# Mutations in a minibinder against a Fusobacterium YbjQ family protein

The binder covered a surface of the Fusobacterium YbjQ family protein formed by helices, an exposed strand edge and neighbouring loops. In the starting model, the helix of the 71-residue minibinder lay against the target's helices, while its fourth strand paired with the strand edge.

Target sequence: MGKRCAKCGKEAGFFKSITFYKIGNEEYCADCGKEEIEKRISTIKITTTNNIEGYKVVDYIDIDSAEVVIGTGIFSEVEGNISDLFGARSSGFEEKLAKGKKFAMDKLKYDAMLKGGNAIIGVDLSYTEFDKNRIGIIVSGTVVKIEKS

Starting binder: DKKYYAAIDISYEDGSTAYAYVSKDDDGNYSVIVVLEKNDDVTYISFNYAGKKEDELEDKILLALIVLTSQ

In silico complex, binder last:
């Protein structure tokens, strides 16, 4: 059977390279898969403050964090497909850092959703430079459930 | 020493390639490296996953891929 996107119905073509993502028990084309995962986390509110104006905290669920490394470099293979990464260039690293921050935020939101939260308050963002080609990013906060006041 | 297994290998229409490498330690914790290779530029995101649900790990890998391939 050929792969078919669960949302738009697009099929993988014989002469086209079309990436499909498996999300849950369904398969999605690249565009729909992106939309589906972003949809799952899009409702999670995140803030550095201890509250969100117009909302009240009805449940304090957990303290959580996301620890991420963003880096650049030239790969060399060891034991098949991966080795320790060694950087040779850091052009445009500010853009890469923004991507690392985005992923750390999204990972924290995803985990908050799994814990039954709908918001993350008291968010703190911390950066650690391992070297000029690798930056560690830690995003932490309190997973809560909020309701409109 | 960690031993990584390739979980994902994707070629995009613009000629870029993405990889996801996964390693599991003795305590059942995963280490993940998601890589985008575009022309001479290599960018990666690495993170850990301490859960046991494969679909959660796959969703996090997808989130990394989305971020790496976004404008």
């Amino acid at each position: 059977m050929g792969k078919r996107c669960a949302k738009c119905g697009k099929e993988a073509g014989f002469f086209k390279s079309i990436t499909f993502y498996k999300i849950g028990n369904e398969e999605y084309c690249a565009d729909c898969g992106k939309e589906e995962i972003e949809k799952r986390i899009s409702t999670i509110k995140i803030t550095t403050t201890n509250n969100i104006e117009g909302y009240k905290v009805v449940d304090y669920i957990d303290i959580d964090s996301a620890e991420v490394v963003i880096g650049t470099g030239i790969f060399s293979e060891v034991e098949g497909n991966i080795s320790d990464l060694f950087g040779a260039r850091s052009s445009g690293f500010e853009e890469k850092l923004a991507k690392g921050k985005k992923f750390a935020m999204d990972k924290l939101k995803y985990d908050a959703m799994l814990k039954g939260g709908n918001a993350i308050i008291g968010v703190d963002l911390s950066y650690t430079e391992f070297d000029k080609n690798r930056i560690g990013i830690i995003v932490s906060g309190t997973v809560v459930k909020i309701e409109k006041s | 020493d960690k031993k990584y297994y390739a979980a994902i290998d994707i070629s995009y229409e613009d000629g870029s390639t993405a990889y996801a490498y996964v390693s599991k330690d003795d305590d059942g914790n995963y280490s993940v490296i998601v890589v985008l290779e575009k022309n001479d530029d290599v960018t990666y995101i690495s993170f850990n996953y301490a859960g046991k649900k494969e679909d959660e790990l796959e969703d996090k890998i997808l989130l990394a891929l989305i971020v790496l391939t976004s404008q």

All structures and changes in binding described here were computed, and none was measured. Each variant was compared with the baseline, the best design up to that point. Mutated residues always belong to the binder.

## Glu37 to Ile

Glu37, on the third strand, had no persistent contact with the target. When introduced into this binder, isoleucine had essentially no effect on predicted binding, and the baseline stood. It packed on target Leu85, but this added hydrophobic contact apparently contributed little.

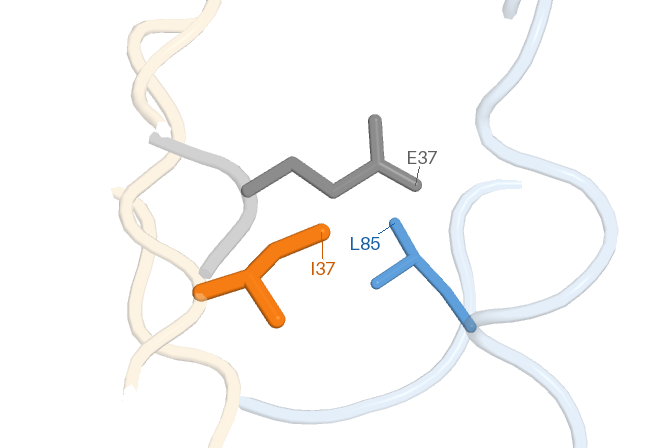
Glu37 to Ile beside target Leu85, with the old side chain gray, the new one orange and target residues blue. Dashes in these pictures mark polar contacts in a single prediction; the text goes by what most predictions agree on, which may be fewer bonds.

## Ile8 to Glu

Ile8, on the first strand, also lacked a steady target contact. The predicted effect of glutamate on affinity was strongly detrimental, and no reliable bound arrangement emerged. Interface contacts did not explain this; the charge may have disturbed the binder's own hydrophobic packing.

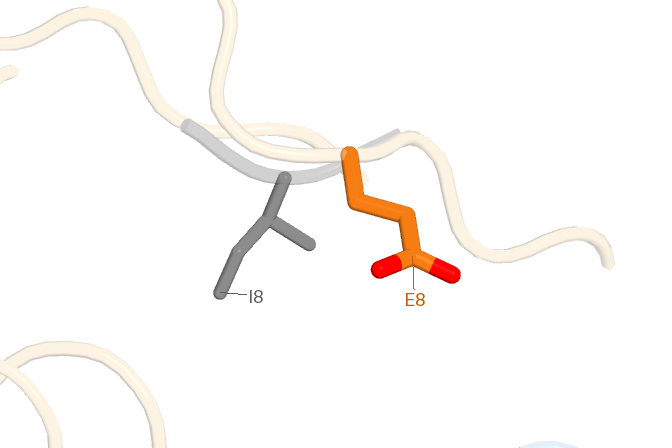
Ile8 to Glu, superimposed on the baseline pose, with no target residue near enough to draw.

## Asp59 to Asn

Asp59, in the helix, lay against target Ile37 and Tyr110 and hydrogen-bonded to the latter. Edited to asparagine, the binder was expected to bind more strongly, and this variant became the baseline. Asn59 kept those contacts and added a hydrogen bond to the backbone of target Lys22, although binder Asp41 lost its salt bridge to target Lys96. The amide probably helped because it can donate hydrogen bonds, which a carboxylate cannot.

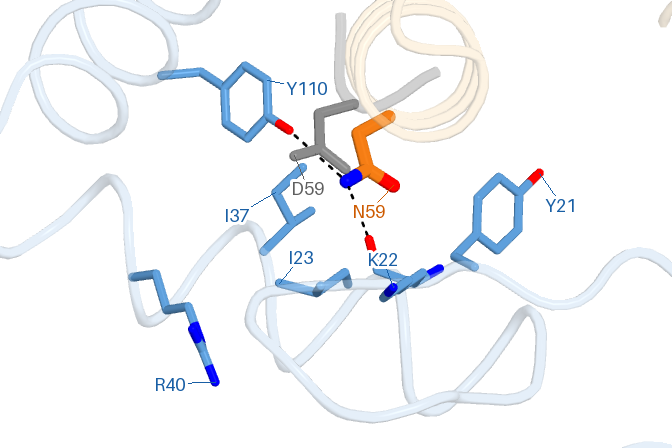
Asp59 to Asn among target Tyr21, Lys22, Ile37 and Tyr110.

## Tyr44 to Thr and Ile45 to Tyr

On the fourth strand, Tyr44 paired through its backbone with target Gly71 and touched target Thr72, Phe75, Leu85 and Arg134, while Ile45 packed on target Ile70 and Phe103. Together, the mutations severely impaired predicted binding. The binder took a different pose, with Thr44 disengaged and Tyr45 against target Ala30. Losing the aromatic ring, crowding the neighbouring site, or both could have undone the strand pairing.

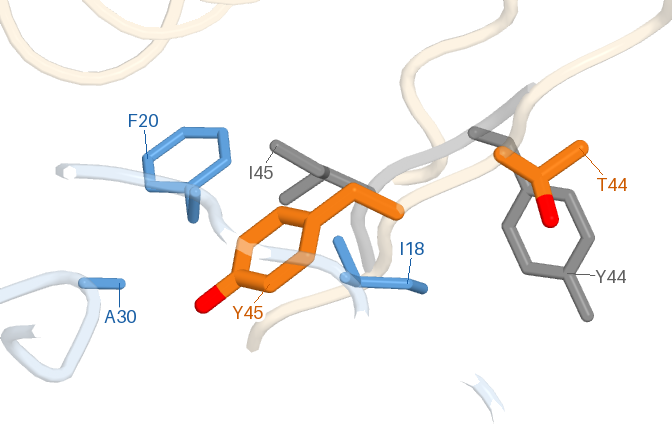
Tyr44 to Thr and Ile45 to Tyr near target Ile18, Phe20 and Ala30, with the old binder superimposed on the new pose.

## Glu56 to Gln and Val67 to Ala

Within the helix, Glu56 touched target Leu114, and Val67 touched target Lys99, Lys102 and Phe103. The combined effect on predicted affinity was beneficial, and both mutations entered the baseline. Gln56 kept its contact, while Ala67 gave up only target Lys99. Backbone-mediated hydrogen bonds appeared from binder Ala7, Val42 and Leu68 to target Ile18, Thr72 and Lys99, respectively. A smaller side chain or the removal of a charge may have let the binder settle better, but neither mutation was tested alone.

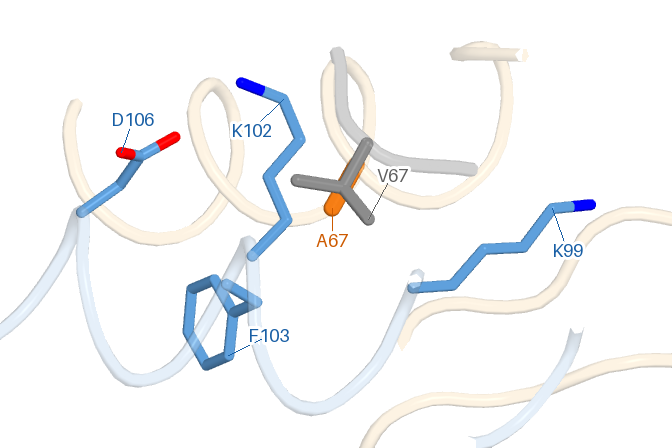
Val67 to Ala beside target Lys99, Lys102, Phe103 and Asp106.

## Ile61 to Leu and Leu63 to His

In the helix, Ile61 only grazed target Ile18, whereas Leu63 nestled among target Ile37, Phe103, Asp106 and Tyr110. So edited, the binder was expected to bind far less strongly and was discarded. Leu61 made no lasting contact. His63 hydrogen-bonded to target Tyr21 and Asp106 but lost target Ile37 and Tyr110. Polar bonds may have been a poor exchange for hydrophobic packing, although Leu61 could also have contributed.

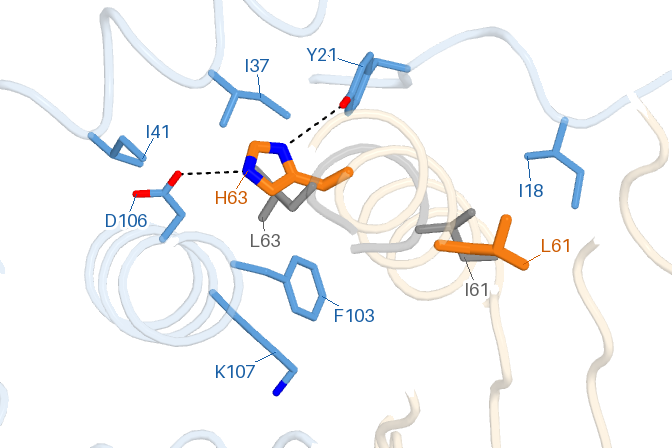
Leu63 to His and Ile61 to Leu, with target Ile18, Tyr21, Ile37, Phe103 and Asp106.

## Glu37 to Ile in the updated baseline

Binder Glu37 still had no regular partner on the target. Introducing isoleucine left predicted binding about the same, and it was not retained. It now touched target Asp84 and Leu85, while several binder contacts with target Ile18 disappeared, so gains and losses may have cancelled.

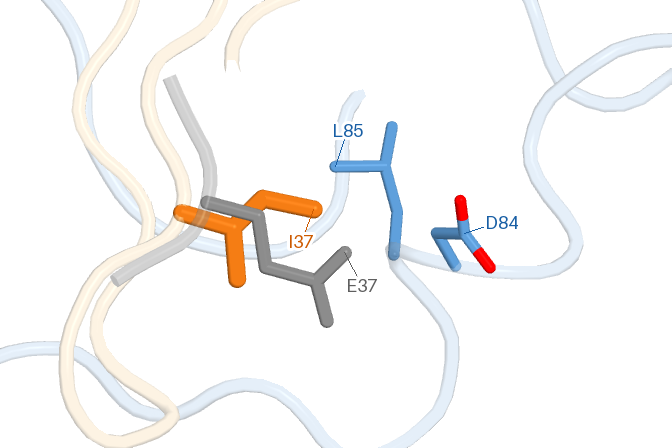
Glu37 to Ile beside target Asp84 and Leu85.

## Ile8 to Trp and Leu63 to Tyr

Ile8 by now rested on target Ile18, and Leu63 occupied its site by target Ile37, Phe103 and Tyr110. The expected effect of the pair on affinity was highly detrimental. Trp8 touched target Thr19 instead, and Tyr63 exchanged target Asp106 for Lys107. Binder Asn59 also lost target Ile37. Either ring may have been too bulky for a place suited to an aliphatic side chain.

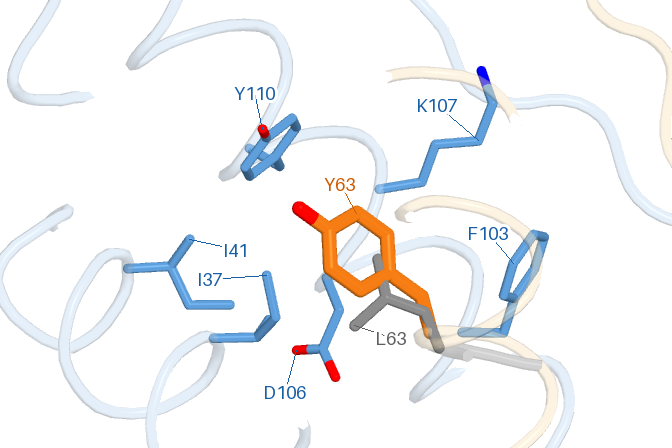
Leu63 to Tyr among target Ile37, Phe103, Lys107 and Tyr110.

## Asn59 to Asp and Lys60 to Leu

Asn59 hydrogen-bonded to target Lys22 and Tyr110, while Lys60 lay along target Lys107 and Tyr110 and formed a salt bridge with target Asp111. With both mutations, the binder was predicted to bind less strongly. The packing survived, but the Lys22 bond and the salt bridge did not. Since the pair reversed an earlier gain, the leucine's share of the loss remained unknown.

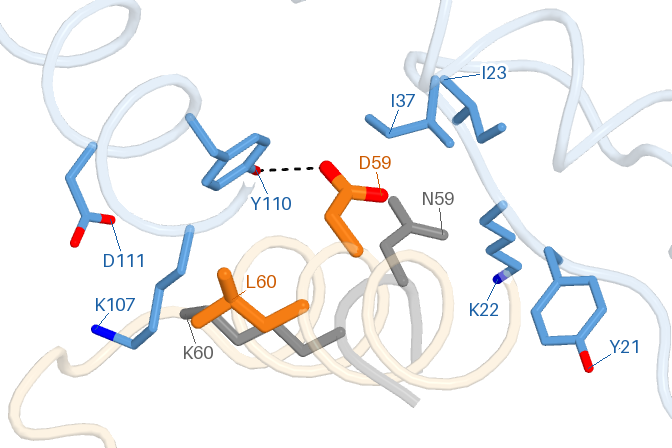
Asn59 to Asp and Lys60 to Leu near target Lys22, Lys107, Tyr110 and Asp111.

## Ala6 to Lys

Ala6, on the first strand, did not consistently reach the target. Lysine here made no appreciable difference to modelled binding and was not adopted. It formed a salt bridge with target Glu77, but contacts with target Ile18 were lost elsewhere. If exposed to solvent, such an ion pair would be expected to add little.

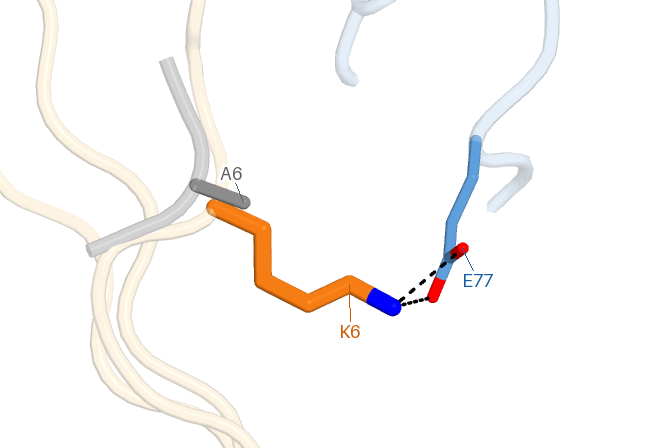
Ala6 to Lys beside target Glu77.

## Lys60 to Arg

Lys60 packed on target Lys107 and Tyr110 and paired with target Asp111. The effect of arginine on computed affinity was detrimental. The salt bridge persisted, but the guanidinium group sat near the like charge of target Lys107. Positive charge alone seemed insufficient, and lysine's slimmer shape probably fitted better between these charged neighbours.

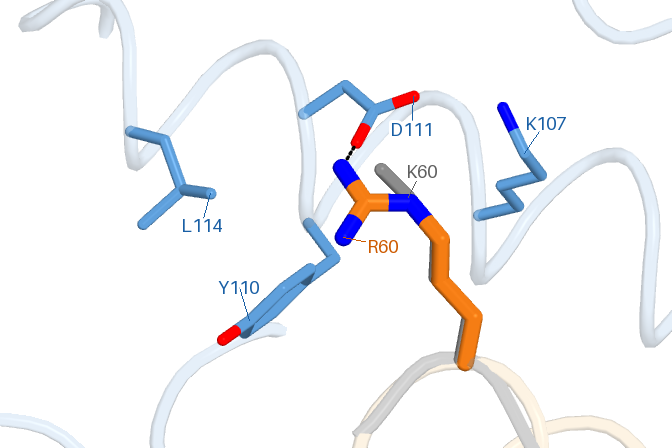
Lys60 to Arg among target Lys107, Tyr110, Asp111 and Leu114.

## Gln71 to Lys

The terminal Gln71 only brushed target Glu95. With lysine in its place, the binder was expected to bind about as strongly, leaving the baseline unchanged. Lys71 found no stable partner despite the nearby acid, perhaps because the chain end was mobile.

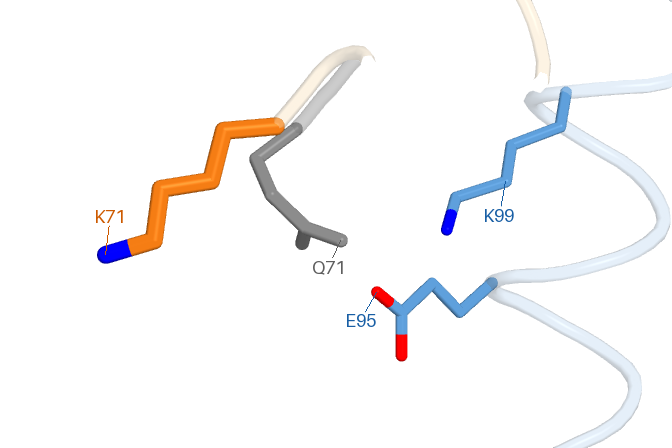
Gln71 to Lys near target Glu95 and Lys99.

## Leu63 to Arg

Leu63 sat against target Ile37, Phe103, Asp106 and Tyr110. Introduced alone, arginine greatly impaired predicted binding, and the complex could not be modelled with confidence. Burying a long, charged side chain in this largely hydrophobic site was probably too costly, even with target Asp106 close by.

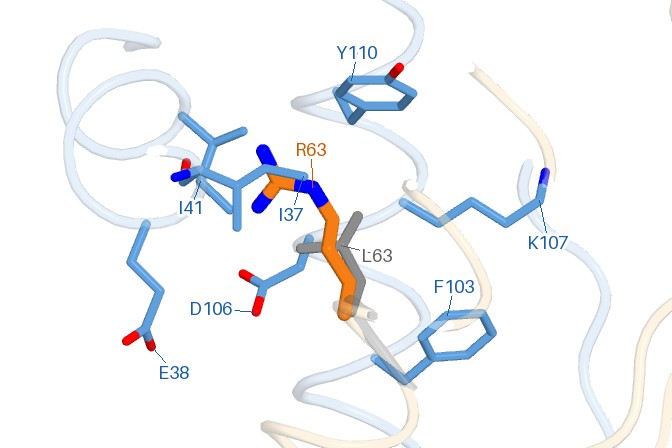
Leu63 to Arg, superimposed on the baseline pose, near target Ile37, Phe103, Asp106 and Tyr110.

## Tyr21 to Trp and Leu63 to Lys

Binder Tyr21, on the second strand, packed on target Ile82, and Leu63 lay between target Ile37 and Phe103. The predicted effect on affinity was sharply detrimental, with no dependable pose. By analogy with arginine, a buried lysine could have sufficed, so the tryptophan could not be judged separately.

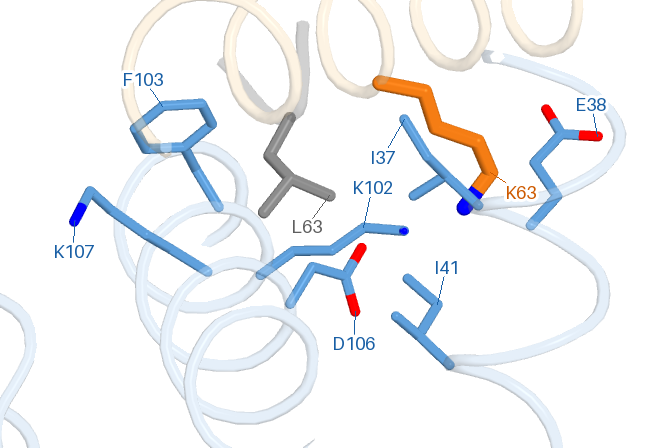
Leu63 to Lys among target Ile37, Phe103 and Asp106.

## Asp41 to Tyr and Ile66 to Trp

Asp41, on the fourth strand, hydrogen-bonded to target Ser90, and the helical Ile66 touched target Lys34 and Glu38. Carrying both mutations, the binder was expected to bind less strongly. Tyr41 spread over target Thr72, Leu85, Arg89 and Ser90 and bonded to the backbone of target Ser91. Trp66 reached target Tyr21, Lys34 and Ile37. However, hydrogen bonds from binder Ala7 and Val42 disappeared, suggesting that the added bulk shifted the binder.

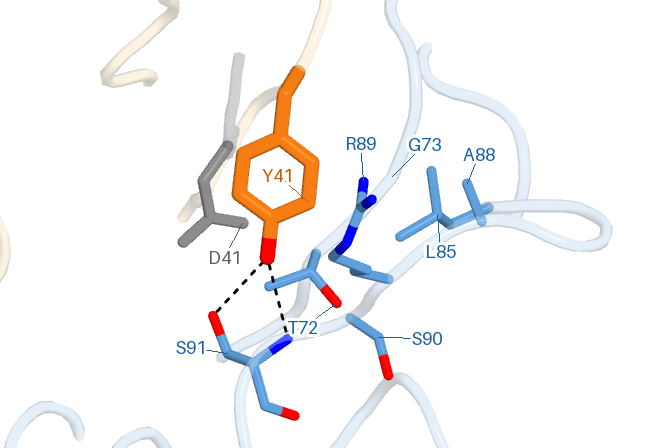
Asp41 to Tyr beside target Thr72, Leu85, Arg89, Ser90 and Ser91.

## Thr43 to His and Ile66 to Asp

Thr43, on the fourth strand, packed on target Ile70, and Ile66 on target Lys34 and Glu38. When introduced together, the mutations markedly impaired modelled binding. His43 touched target Thr72 instead. Asp66 formed salt bridges with target Lys34 and Lys102 but also approached target Glu38 and Asp106, and binder Leu62 lost packing. Repulsion and weaker packing may have outweighed the ion pairs, though the histidine's part was unresolved.

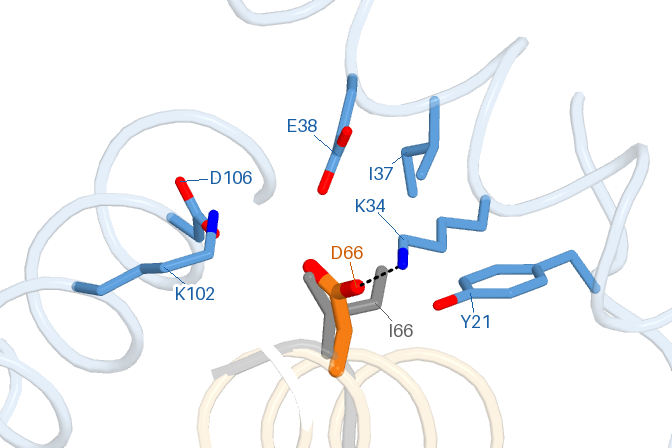
Ile66 to Asp among target Lys34, Glu38, Lys102 and Asp106.

## Tyr21 to Val

Binder Tyr21 rested against Ile82 in a target loop. The expected effect of valine on affinity was severely detrimental, and no convincing complex was obtained. Valine may have been too short to support that loop or the binder's own fold; the modest original contact did not by itself explain so large a loss.

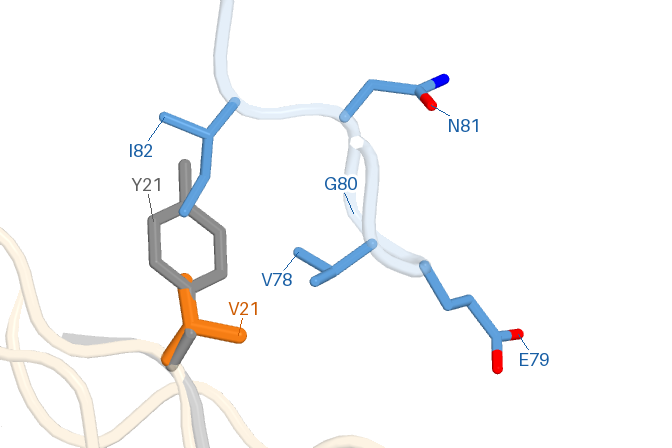
Tyr21 to Val, superimposed on the baseline pose, beside target residues Val78 to Ile82.

## Asn59 to Leu and Leu68 to Trp

Asn59 hydrogen-bonded to target Lys22 and Tyr110, while Leu68 made a backbone-mediated hydrogen bond with target Lys99. Edited at both helical positions, the binder was predicted to bind much less strongly. Leu59 packed on target Tyr21, Ile23 and Tyr110 without hydrogen bonding. Trp68 kept its bond and added packing on target Lys96 and Lys99. Loss of the amide was a plausible cause, but the tryptophan's bulk could not be excluded.

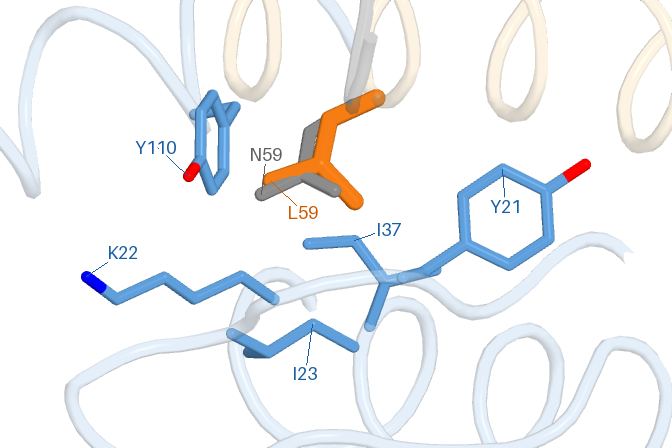
Asn59 to Leu among target Tyr21, Lys22, Ile23, Ile37 and Tyr110.

## The resulting design and the target's preferences

The best design carried Glu56 to Gln, Asp59 to Asn and Val67 to Ala. It was predicted to bind better than the starting binder, through a confidently modelled interface.

Final binder: DKKYYAAIDISYEDGSTAYAYVSKDDDGNYSVIVVLEKNDDVTYISFNYAGKKEDQLENKILLALIALTSQ

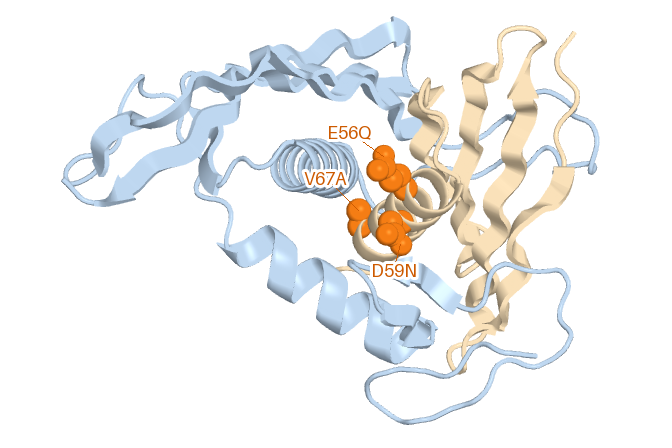
The final complex, with the target pale blue, the binder pale orange and the side chains changed from the start as orange spheres.

The predictions favored a binder whose helix placed the aliphatic Leu63 against target Ile37, Phe103 and Tyr110. Beside it, they favored an amide at position 59, able to bond to target Tyr110 and the Lys22 backbone, and lysine rather than arginine at position 60, facing target Asp111. Gln56 and the small Ala67 were favored as a pair.

On the binder's sheet, the preferred models kept Val42, Tyr44 and Ser46 paired with the target edge from Val69 to Gly73, with the aromatic Tyr44 on target Phe75 and the hydrophobic Ile45 on target Ile70 and Phe103. They also retained binder Ile8 and Tyr21, against target Ile18 and Ile82.

The predictions argued against charge at binder positions 8 and 63 and against a small side chain at 21. Less certainly, because the mutations came in pairs, they disfavored rings at 63 and bulk or negative charge at 66. Extra peripheral contacts brought no computed gain, so the modelled target rewarded a close fit and well-placed hydrogen bonds more than added surface.